# Substitutions in a minibinder against a Triticeae RNase H domain

The starting design was an 89-residue minibinder modelled against an RNase H type-1 domain-containing protein from Triticeae, possibly a single domain of that protein.

Target sequence: GSAAAVCRDDAGNYLGSSSLVIEGQTDPATLEAIACREALALAEDLLLHDFIISSDCKQVVEDINRGNQGRYGSVITEIRLRLLNFDCNFIFEGRATNGEAHSLAKHSLSLGLGRHTWLLSSHDPNCIPLHMDY

Starting binder sequence: MATIRLRKIDDEIFSKISAEVIQKRYGEGAKSYRLKDGSIKLIKKDGDRTVIAIISKEQLKKKSKKKRSKLSRILVKNGFLKESYLEAQ

The two are predicted to dock like this:
């Protein structure tokens, strides 16, 4: 399976993206928690301190904010420890608002196992859509 | 999936973030390449991954008329851009 995160400023300018392709991962909720962990790693790569992370998985957002562990509890624990280094809010938003990250995750399956990171700009429009098609 | 958004909008925020990223992540062990469109590509291995950063030609040009941006100074300082190239802009 795959998980992805995309970073833009409030004006819509692209700052970076990251995806992680994992062999054999099938649990969607765990992939959504991993995507939030990827977002924090991307924020670290970009040296950000003050930002918002939106996820399209309501359960993961609630578990992060409340400290609930569930079946992906080790991922939640890791996220919460990393959050101590940031001024960050996690919010829930529907999948349409995360369309770029979903497109990146799908495309990343063809790139191979591991983490794929693009900072500042990208020359691959399939990984970072230049236009949103709603 | 996840999206990161910044709370502030400012043209200088991109230049400031990119300069800090380049200085702290790419100042040691990075290779730089000039692309045909005028962009600069930086490549660094970070453990098992290769991290790629691209600075567009447009981002390099923003403050060449009056004052060099922090991004341009950091690129010259680290040997990724020649000072003469900035003067030709």
């Amino acid at each position: 399976g795959s998980a992805a995160a995309v970073c833009r400023d409030d004006a819509g300018n692209y700052l970076g993206s990251s995806s992680l392709v994992i062999e054999g991962q099938t649990d969607p909720a765990t992939l959504e928690a991993i995507a939030c962990r990827e977002a924090l790693a991307l924020a670290e790569d970009l040296l950000l301190h003050d930002f918002i992370i939106s996820s399209d998985c309501k359960q993961v957002v609630e578990d992060i904010n409340r400290g609930n562990q569930g079946r992906y509890g080790s991922v939640i624990t890791e996220i919460r420890l990393r959050l101590l280094n940031f001024d960050c809010n996690f919010i829930f938003e529907g999948r349409a608002t995360n369309g770029e990250a979903h497109s990146l995750a799908k495309h990343s399956l063809s790139l191979g196992l591991g983490r794929h990171t693009w900072l500042l700009s990208s020359h691959d429009p399939n990984c970072i859509p230049l236009h949103m098609d709603y | 999936m996840a999206t990161i958004r910044l709370r502030k909008i400012d043209d200088e925020i991109f230049s400031k973030i990119s300069a800090e990223v380049i200085q702290k992540r790419y100042g040691e062990g990075a290779k730089s390449y000039r692309l045909k469109d005028g962009s600069i590509k930086l490549i660094k291995k970070d453990g098992d991954r290769t991290v790629i950063a691209i600075i567009s030609k447009e981002q390099l040009k923003k403050k060449s008329k009056k004052k060099r941006s922090k991004l341009s100074r950091i690129l010259v300082k680290n040997g990724f851009l020649k000072e003469s190239y900035l003067e030709a802009q």

The binder's N-terminal strand lay between two target strands, making backbone hydrogen bonds with V6 and R8 on one side and I52 and S54 on the other. Binder M1 rested against target A101, H102 and A105, while binder I4 filled a hydrophobic pocket and binder R7 formed a salt bridge with target D50. The binder's fourth strand paired with the target near L119 and S121, and its first helix touched target L46 and L47.

All structures, and every verdict on stronger, weaker or unchanged binding, came from computation rather than measurement. Each step made substitutions in the best binder so far, called the reference, and was compared with it.

## Step 1: T to D at position 3, K to R at position 24

Binder T3 paired with target S54 through the backbone and hydrogen-bonded to N98, while binder K24 lay against target L47. The variant was predicted to bind worse and could not be placed reliably on the target. Aspartate forms strands less readily than threonine and may have disturbed the pairing, though the two effects were not separated.

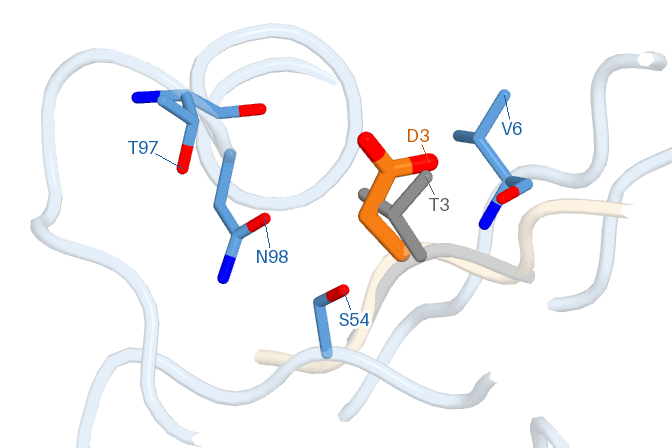
T to D at position 3 beside target V6, S54, T97 and N98, with the old side chain gray, the new one orange and target residues blue. Only one of the repeated predictions is pictured each time, with dashes for its possible hydrogen bonds; a bond that most other predictions lack is treated as absent in the text.

## Step 2: E to K at position 20, I to T at position 55

Binder E20 only grazed target L47, as binder I55 did target L120. Predicted binding was far worse, with no trustworthy pose. Such light contacts did not explain the loss, but reversing a charge or making a strand residue more polar might have unsettled the binder's own fold.

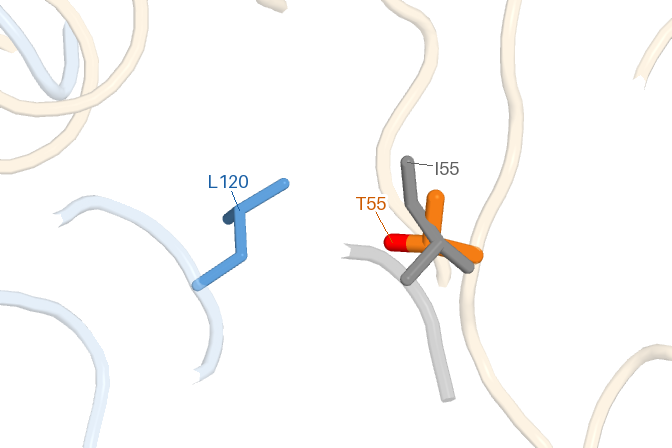
I to T at position 55 near target L120, with the variant laid onto the earlier pose.

## Step 3: E to D at position 12, I to Q at position 54

Binder E12 had no lasting target contact. Binder I54 made backbone hydrogen bonds with target L119 and S121 and packed against S121. This pair was predicted to bind about as well as the reference, which was retained. D12 stayed clear of the target and Q54 kept a backbone hydrogen bond to target S121, suggesting that this end of the strand could accept a polar side chain.

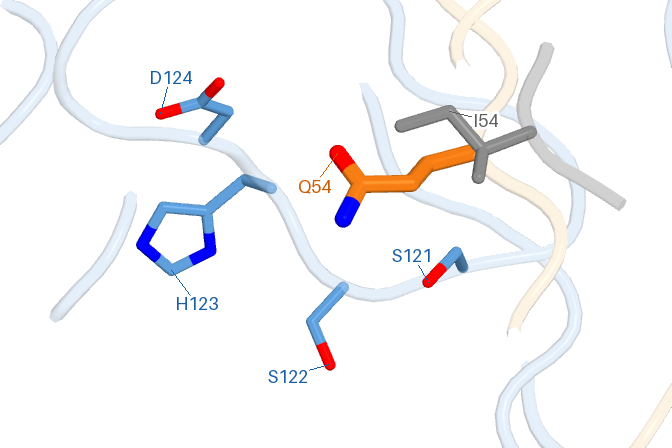
I to Q at position 54 beside target S121, S122, H123 and D124.

## Step 4: L to A at position 6, K to I at position 24

Binder L6 paired with target R8 and packed against D9, L15 and L48; binder K24 touched target L47. The prediction was for worse binding, and the pose became uncertain. Alanine is probably too short to cover the target's leucines, although the change at position 24 may also have contributed.

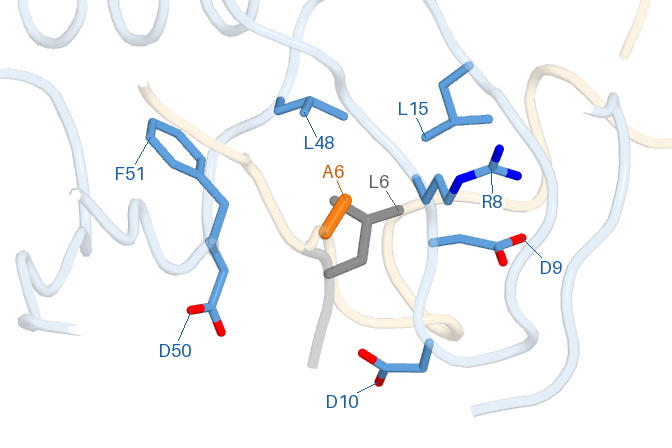
L to A at position 6 among target R8, D9, D10, L15, L48, D50 and F51.

## Step 5: F to D at position 14, R to G at position 49

Binder F14 rested on target L15 and L120. Binder R49 formed a salt bridge with target D45 and a hydrogen bond with T117, but also lay against the like-charged R115. Together the substitutions were predicted to bind worse, and no dependable pose emerged. Either could have been responsible, since aspartate suits a leucine surface poorly and glycine gives up the salt bridge while loosening a strand.

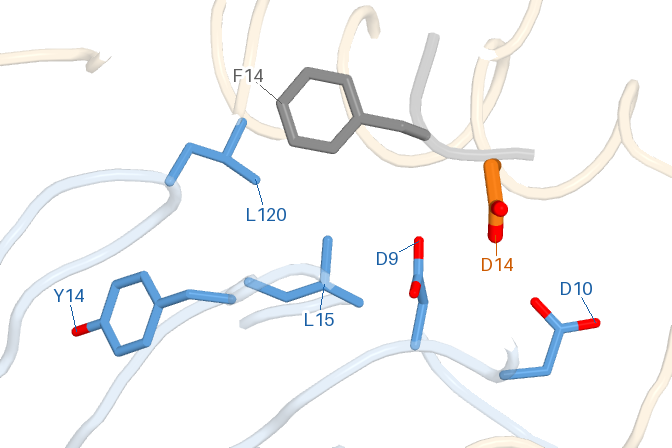
F to D at position 14 near target D9, D10, Y14, L15 and L120.

## Step 6: S to A at position 32, L to A at position 75

Neither binder S32, in the second strand, nor binder L75, in the second helix, consistently touched the target. The double alanine variant was predicted to bind worse, with its placement in doubt. The contacts offered no explanation, though the leucine may have supported the binder's core.

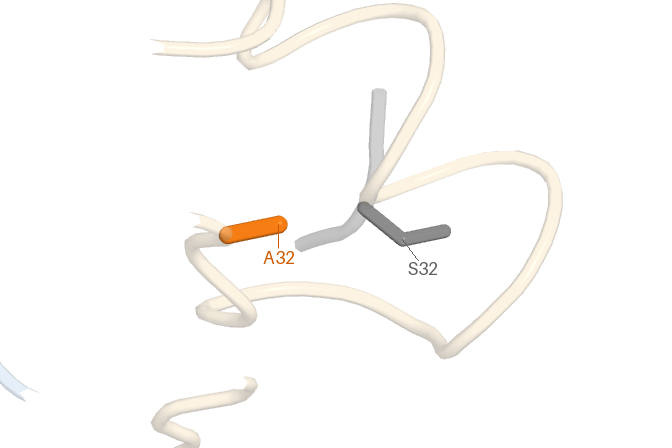
S to A at position 32, laid onto the earlier pose, with no target residue close enough to draw.

## Step 7: I to N at position 9

Binder I9, in the loop after the first strand, packed against target D10 and A11. Predicted binding was essentially unchanged, so the reference stayed. N9 made a hydrogen bond to target D10 involving the backbone, and binder I13 gained contact with target D9. These may have offset the lost packing.

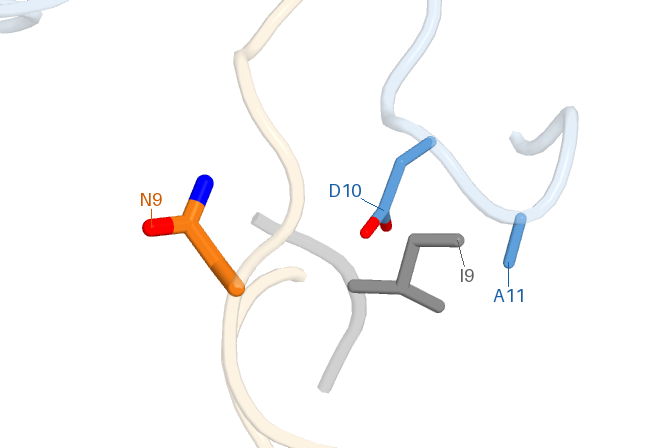
I to N at position 9 beside target D10 and A11.

## Step 8: L to M at position 35, Q to Y at position 59

Binder L35 sat away from the interface, and binder Q59 brushed target L120. The variant was predicted to bind much like the reference and was not adopted. M35 remained out of contact and Y59 only skimmed target Y14, consistent with both positions being peripheral.

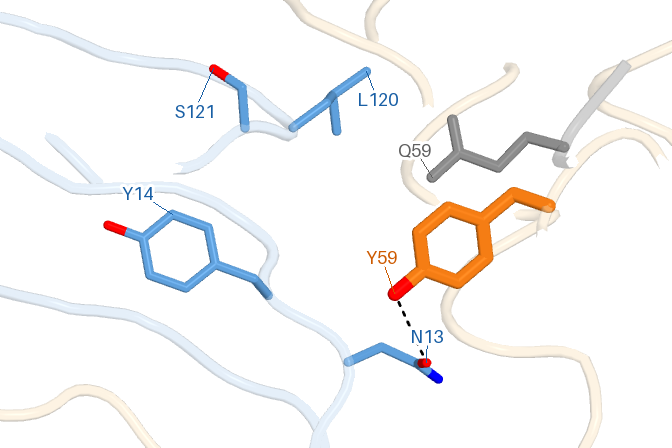
Q to Y at position 59 near target N13, Y14, L120 and S121.

## Step 9: I to L at position 4, V to Q at position 51

Binder I4 paired with target V6 and R8, its side chain enclosed by C7, A39, L42, A43 and F51. Binder V51, in the fourth strand, packed against target L119. This variant was predicted to bind far better and became the reference.

L4 kept the pairing and most of the pocket, trading target L42 for I53, while Q51 made only a glancing contact with target T117. Binder A2 gained target C36, and binder T3 added hydrogen bonds with target T97 and N98. Binder I17 and S18 left target L48 and L120. The binder seemed to have reseated itself, but this step alone could not show which substitution was responsible.

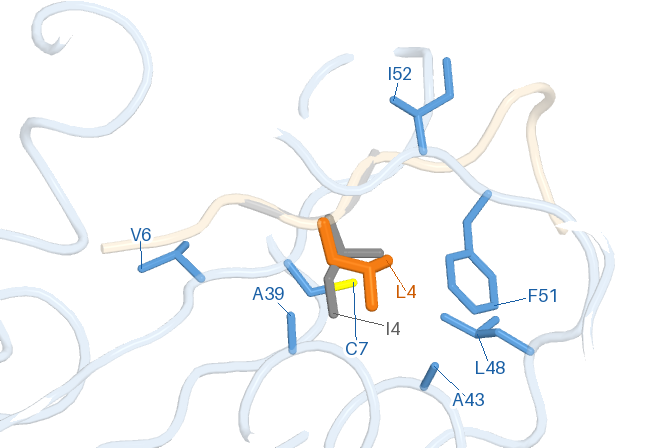
I to L at position 4 among target V6, C7, A39, A43, L48, F51 and I52.

## Step 10: R to F at position 73, I to R at position 74

In the binder's second helix, R73 lay against target L47 and I74 against both L46 and L47. The pair was predicted to bind far worse and yielded no convincing pose. Putting a charge where isoleucine had covered leucines was a plausible cause, though F73 may have shared the blame.

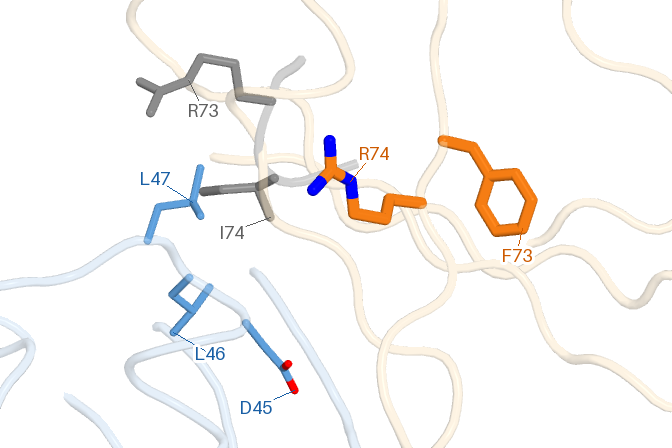
R to F at position 73 and I to R at position 74 near target D45, L46 and L47, laid onto the earlier pose.

## Step 11: L to E at position 6, I to A at position 9

Binder L6 still paired with target R8 and packed against D9, L15 and L48, while binder I9 touched target A11. Binding was predicted to be worse. E6 added a backbone hydrogen bond with target D10 but lost L15, and A9 hardly reached target D10. The contacts that binder A2 and T3 had gained in step 9 also disappeared. As in step 4, giving up leucine at position 6 may have left a hydrophobic patch poorly covered, here with a negative charge near target aspartates.

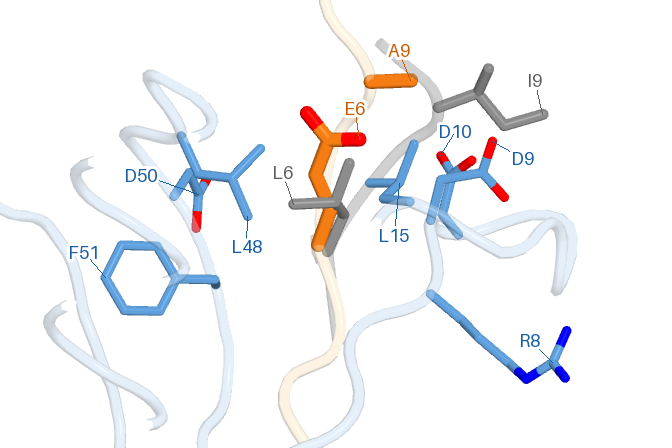
L to E at position 6 and I to A at position 9 near target R8, D9, D10, L15, L48, D50 and F51.

## Step 12: D to V at position 10, I to V at position 54

Binder D10 had only slight contact with target L48. Binder I54 paired with target L119 and S121 and now packed against S121, H123 and D124. The resulting design was predicted to bind worse. V10 gained target D9 and L15, and V54 kept its pairing but no longer reached target D124. Binder L4 exchanged target A39 for L42, and binder R7 lost a salt bridge with target D87. Valine at position 10 may have pulled the neighbouring strand out of its preferred seat, but neither substitution was isolated.

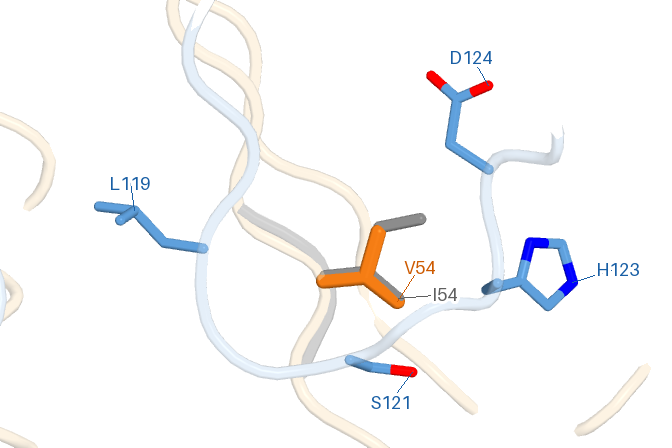
I to V at position 54 beside target L119, S121, H123 and D124.

## Step 13: L to Y at position 4, R to Y at position 7

Binder L4 occupied the pocket formed by target C7, A39, A43, F51 and I53. Binder R7 formed salt bridges with target D50 and D87 and hydrogen bonds with N89 and the nearby backbone. With both tyrosines, the binder was predicted to bind worse. Its pose shifted, neither tyrosine held a target contact, and binder M1 lost target A3, A4 and E32. Tyrosine was probably too bulky for the pocket and could not replace arginine's charge.

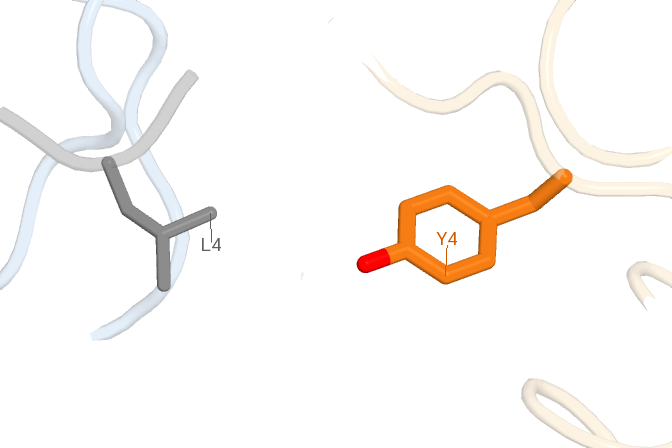
L to Y at position 4, with the old binder laid onto the new pose and no target residue close enough to draw.

## Step 14: L to I at position 4, I to P at position 9

Binder L4 sat in the same pocket, and binder I9 rested on target A11. These substitutions were predicted to bind better and were carried into a new reference alongside Q51. The restored I4 touched target C7, A39, L42 and F51, P9 packed against target D10, and binder A2 lost target C36. Proline may have stiffened the loop in a useful shape, though its contribution could not be separated from that of isoleucine.

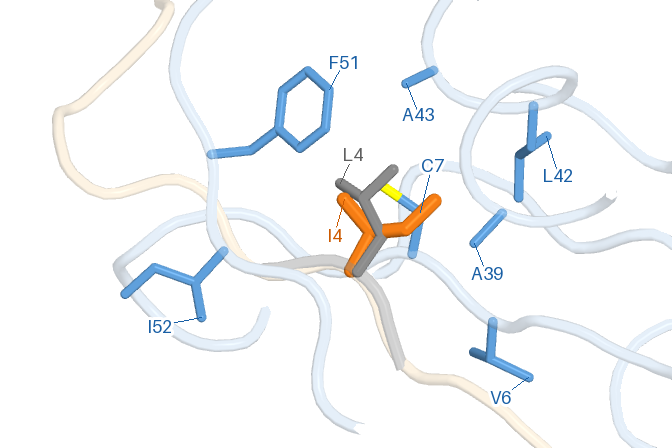
L to I at position 4 among target V6, C7, A39, L42, A43, F51 and I52.

## Step 15: R to L at position 34, Q to V at position 51

Binder R34 made no regular target contact, and binder Q51 just reached target T117. Far worse binding was predicted. L34 stayed off the target, while V51 packed against target T117 and L119, and binder F14 and I17 gained target L120 and L46. However, binder K41 lost a salt bridge with target D124, and binder I54 lost its backbone pairing with target L119. The added packing may have come at the expense of strand alignment.

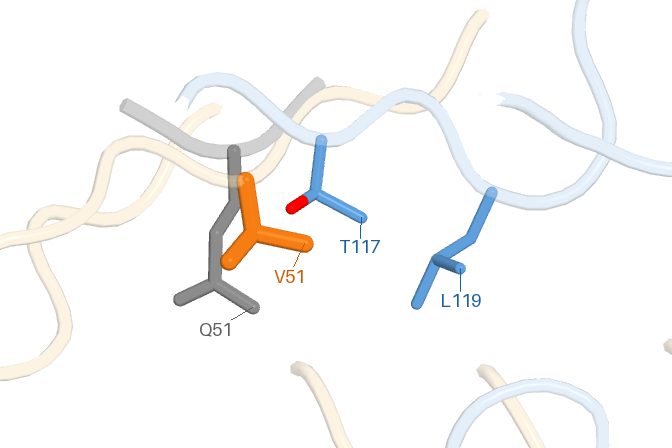
Q to V at position 51 beside target T117 and L119.

## Step 16: Q to V at position 51

Binder Q51, with its light touch on target T117, was now changed alone. This single substitution was predicted to bind far worse. V51 again packed against target T117 and L119, and binder I17 and S18 returned to their starting contacts. The salt bridge from binder K41 to target D124 was lost, as was the backbone pairing of binder D48 with target R115.

Glutamine therefore seemed to favor a better seating of the fourth strand despite making little contact itself. It probably accounted for much of the gain in step 9.

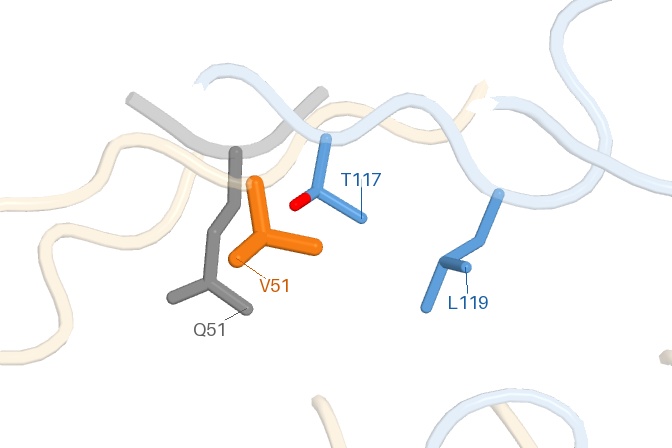
Q to V at position 51, made alone, beside target T117 and L119.

## Step 17: Y to P at position 26

Binder Y26, in the loop after the first helix, had touched target L119 in the starting design but had no persistent target contact in the reference. The proline variant was predicted to bind better and became the reference. P26 was also out of contact, so the interface did not explain the gain. A more rigid loop was one possible reason.

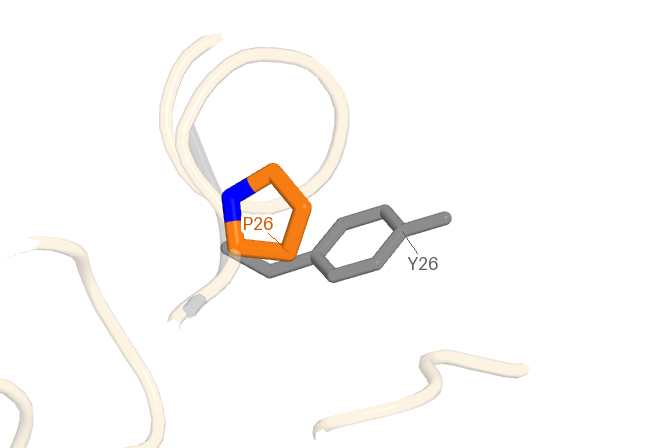
Y to P at position 26, with no target residue close enough to draw.

## Step 18: M to I at position 1, A to I at position 2

Binder M1 packed against target A3, A4, A101, H102 and A105, with backbone hydrogen bonds to E32, D56 and N98. Binder A2 paired with target A4 and V6 and touched A35. The variant was predicted to bind far worse.

I1 kept only target E32, A101 and H102, while I2 pressed against target A5, E32, A35, C36, A39, I53 and S55. Binder T3 lost its backbone hydrogen bond to target N98, binder I4 lost target L42, and the salt bridge to target D124 broke. The branched side chains probably crowded a site shaped for flexible methionine and small alanine.

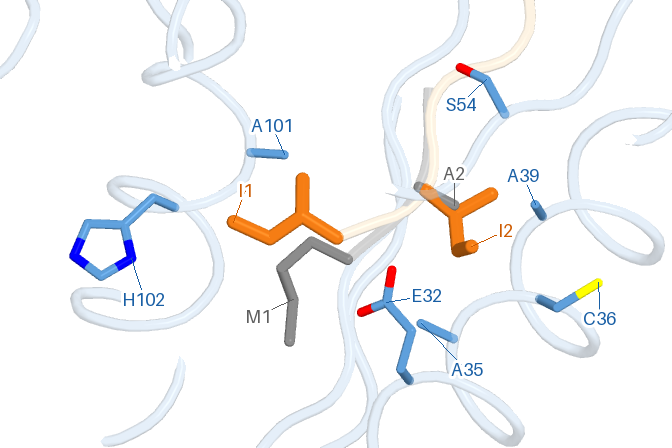
M to I at position 1 and A to I at position 2 among target E32, A35, C36, A39, S54, A101 and H102.

## The final design

The best design came from step 17 and was predicted to bind far better than the start, with a confidently modelled interface. It carried I to P at position 9, Y to P at position 26 and V to Q at position 51.

Final binder sequence: MATIRLRKPDDEIFSKISAEVIQKRPGEGAKSYRLKDGSIKLIKKDGDRTQIAIISKEQLKKKSKKKRSKLSRILVKNGFLKESYLEAQ

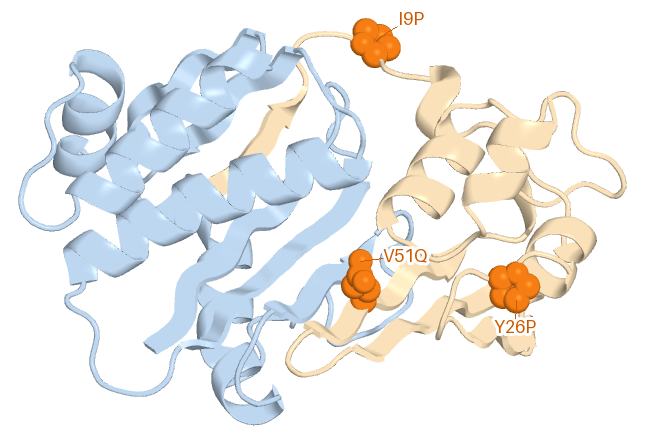
The whole final complex, with the target pale blue, the binder pale orange and side chains that differ from the start shown as orange spheres.

## What this target wants from a binder

The predictions favored an N-terminal strand paired on both sides, with methionine at position 1, a small residue at 2 and threonine at 3. They favored isoleucine or leucine in the pocket at 4, leucine at 6 against target L15 and L48, and arginine at 7 facing target D50 and D87.

A second anchor paired binder D48, T50, I52 and I54 with the target backbone from R115 to S121, supported by the salt bridge from binder K41 to target D124. Glutamine over valine at position 51 was the clearest preference. Hydrophobic binder F14 and I74 covered target L15 and the L46–L47 patch, and the best model had prolines at loop positions 9 and 26.

The predictions argued against added bulk at positions 2 and 4, charges on the leucine patches, and loss of the arginine at 7, although these lessons came from paired substitutions. Extra side-chain packing was not favored when it came with poorer backbone pairing.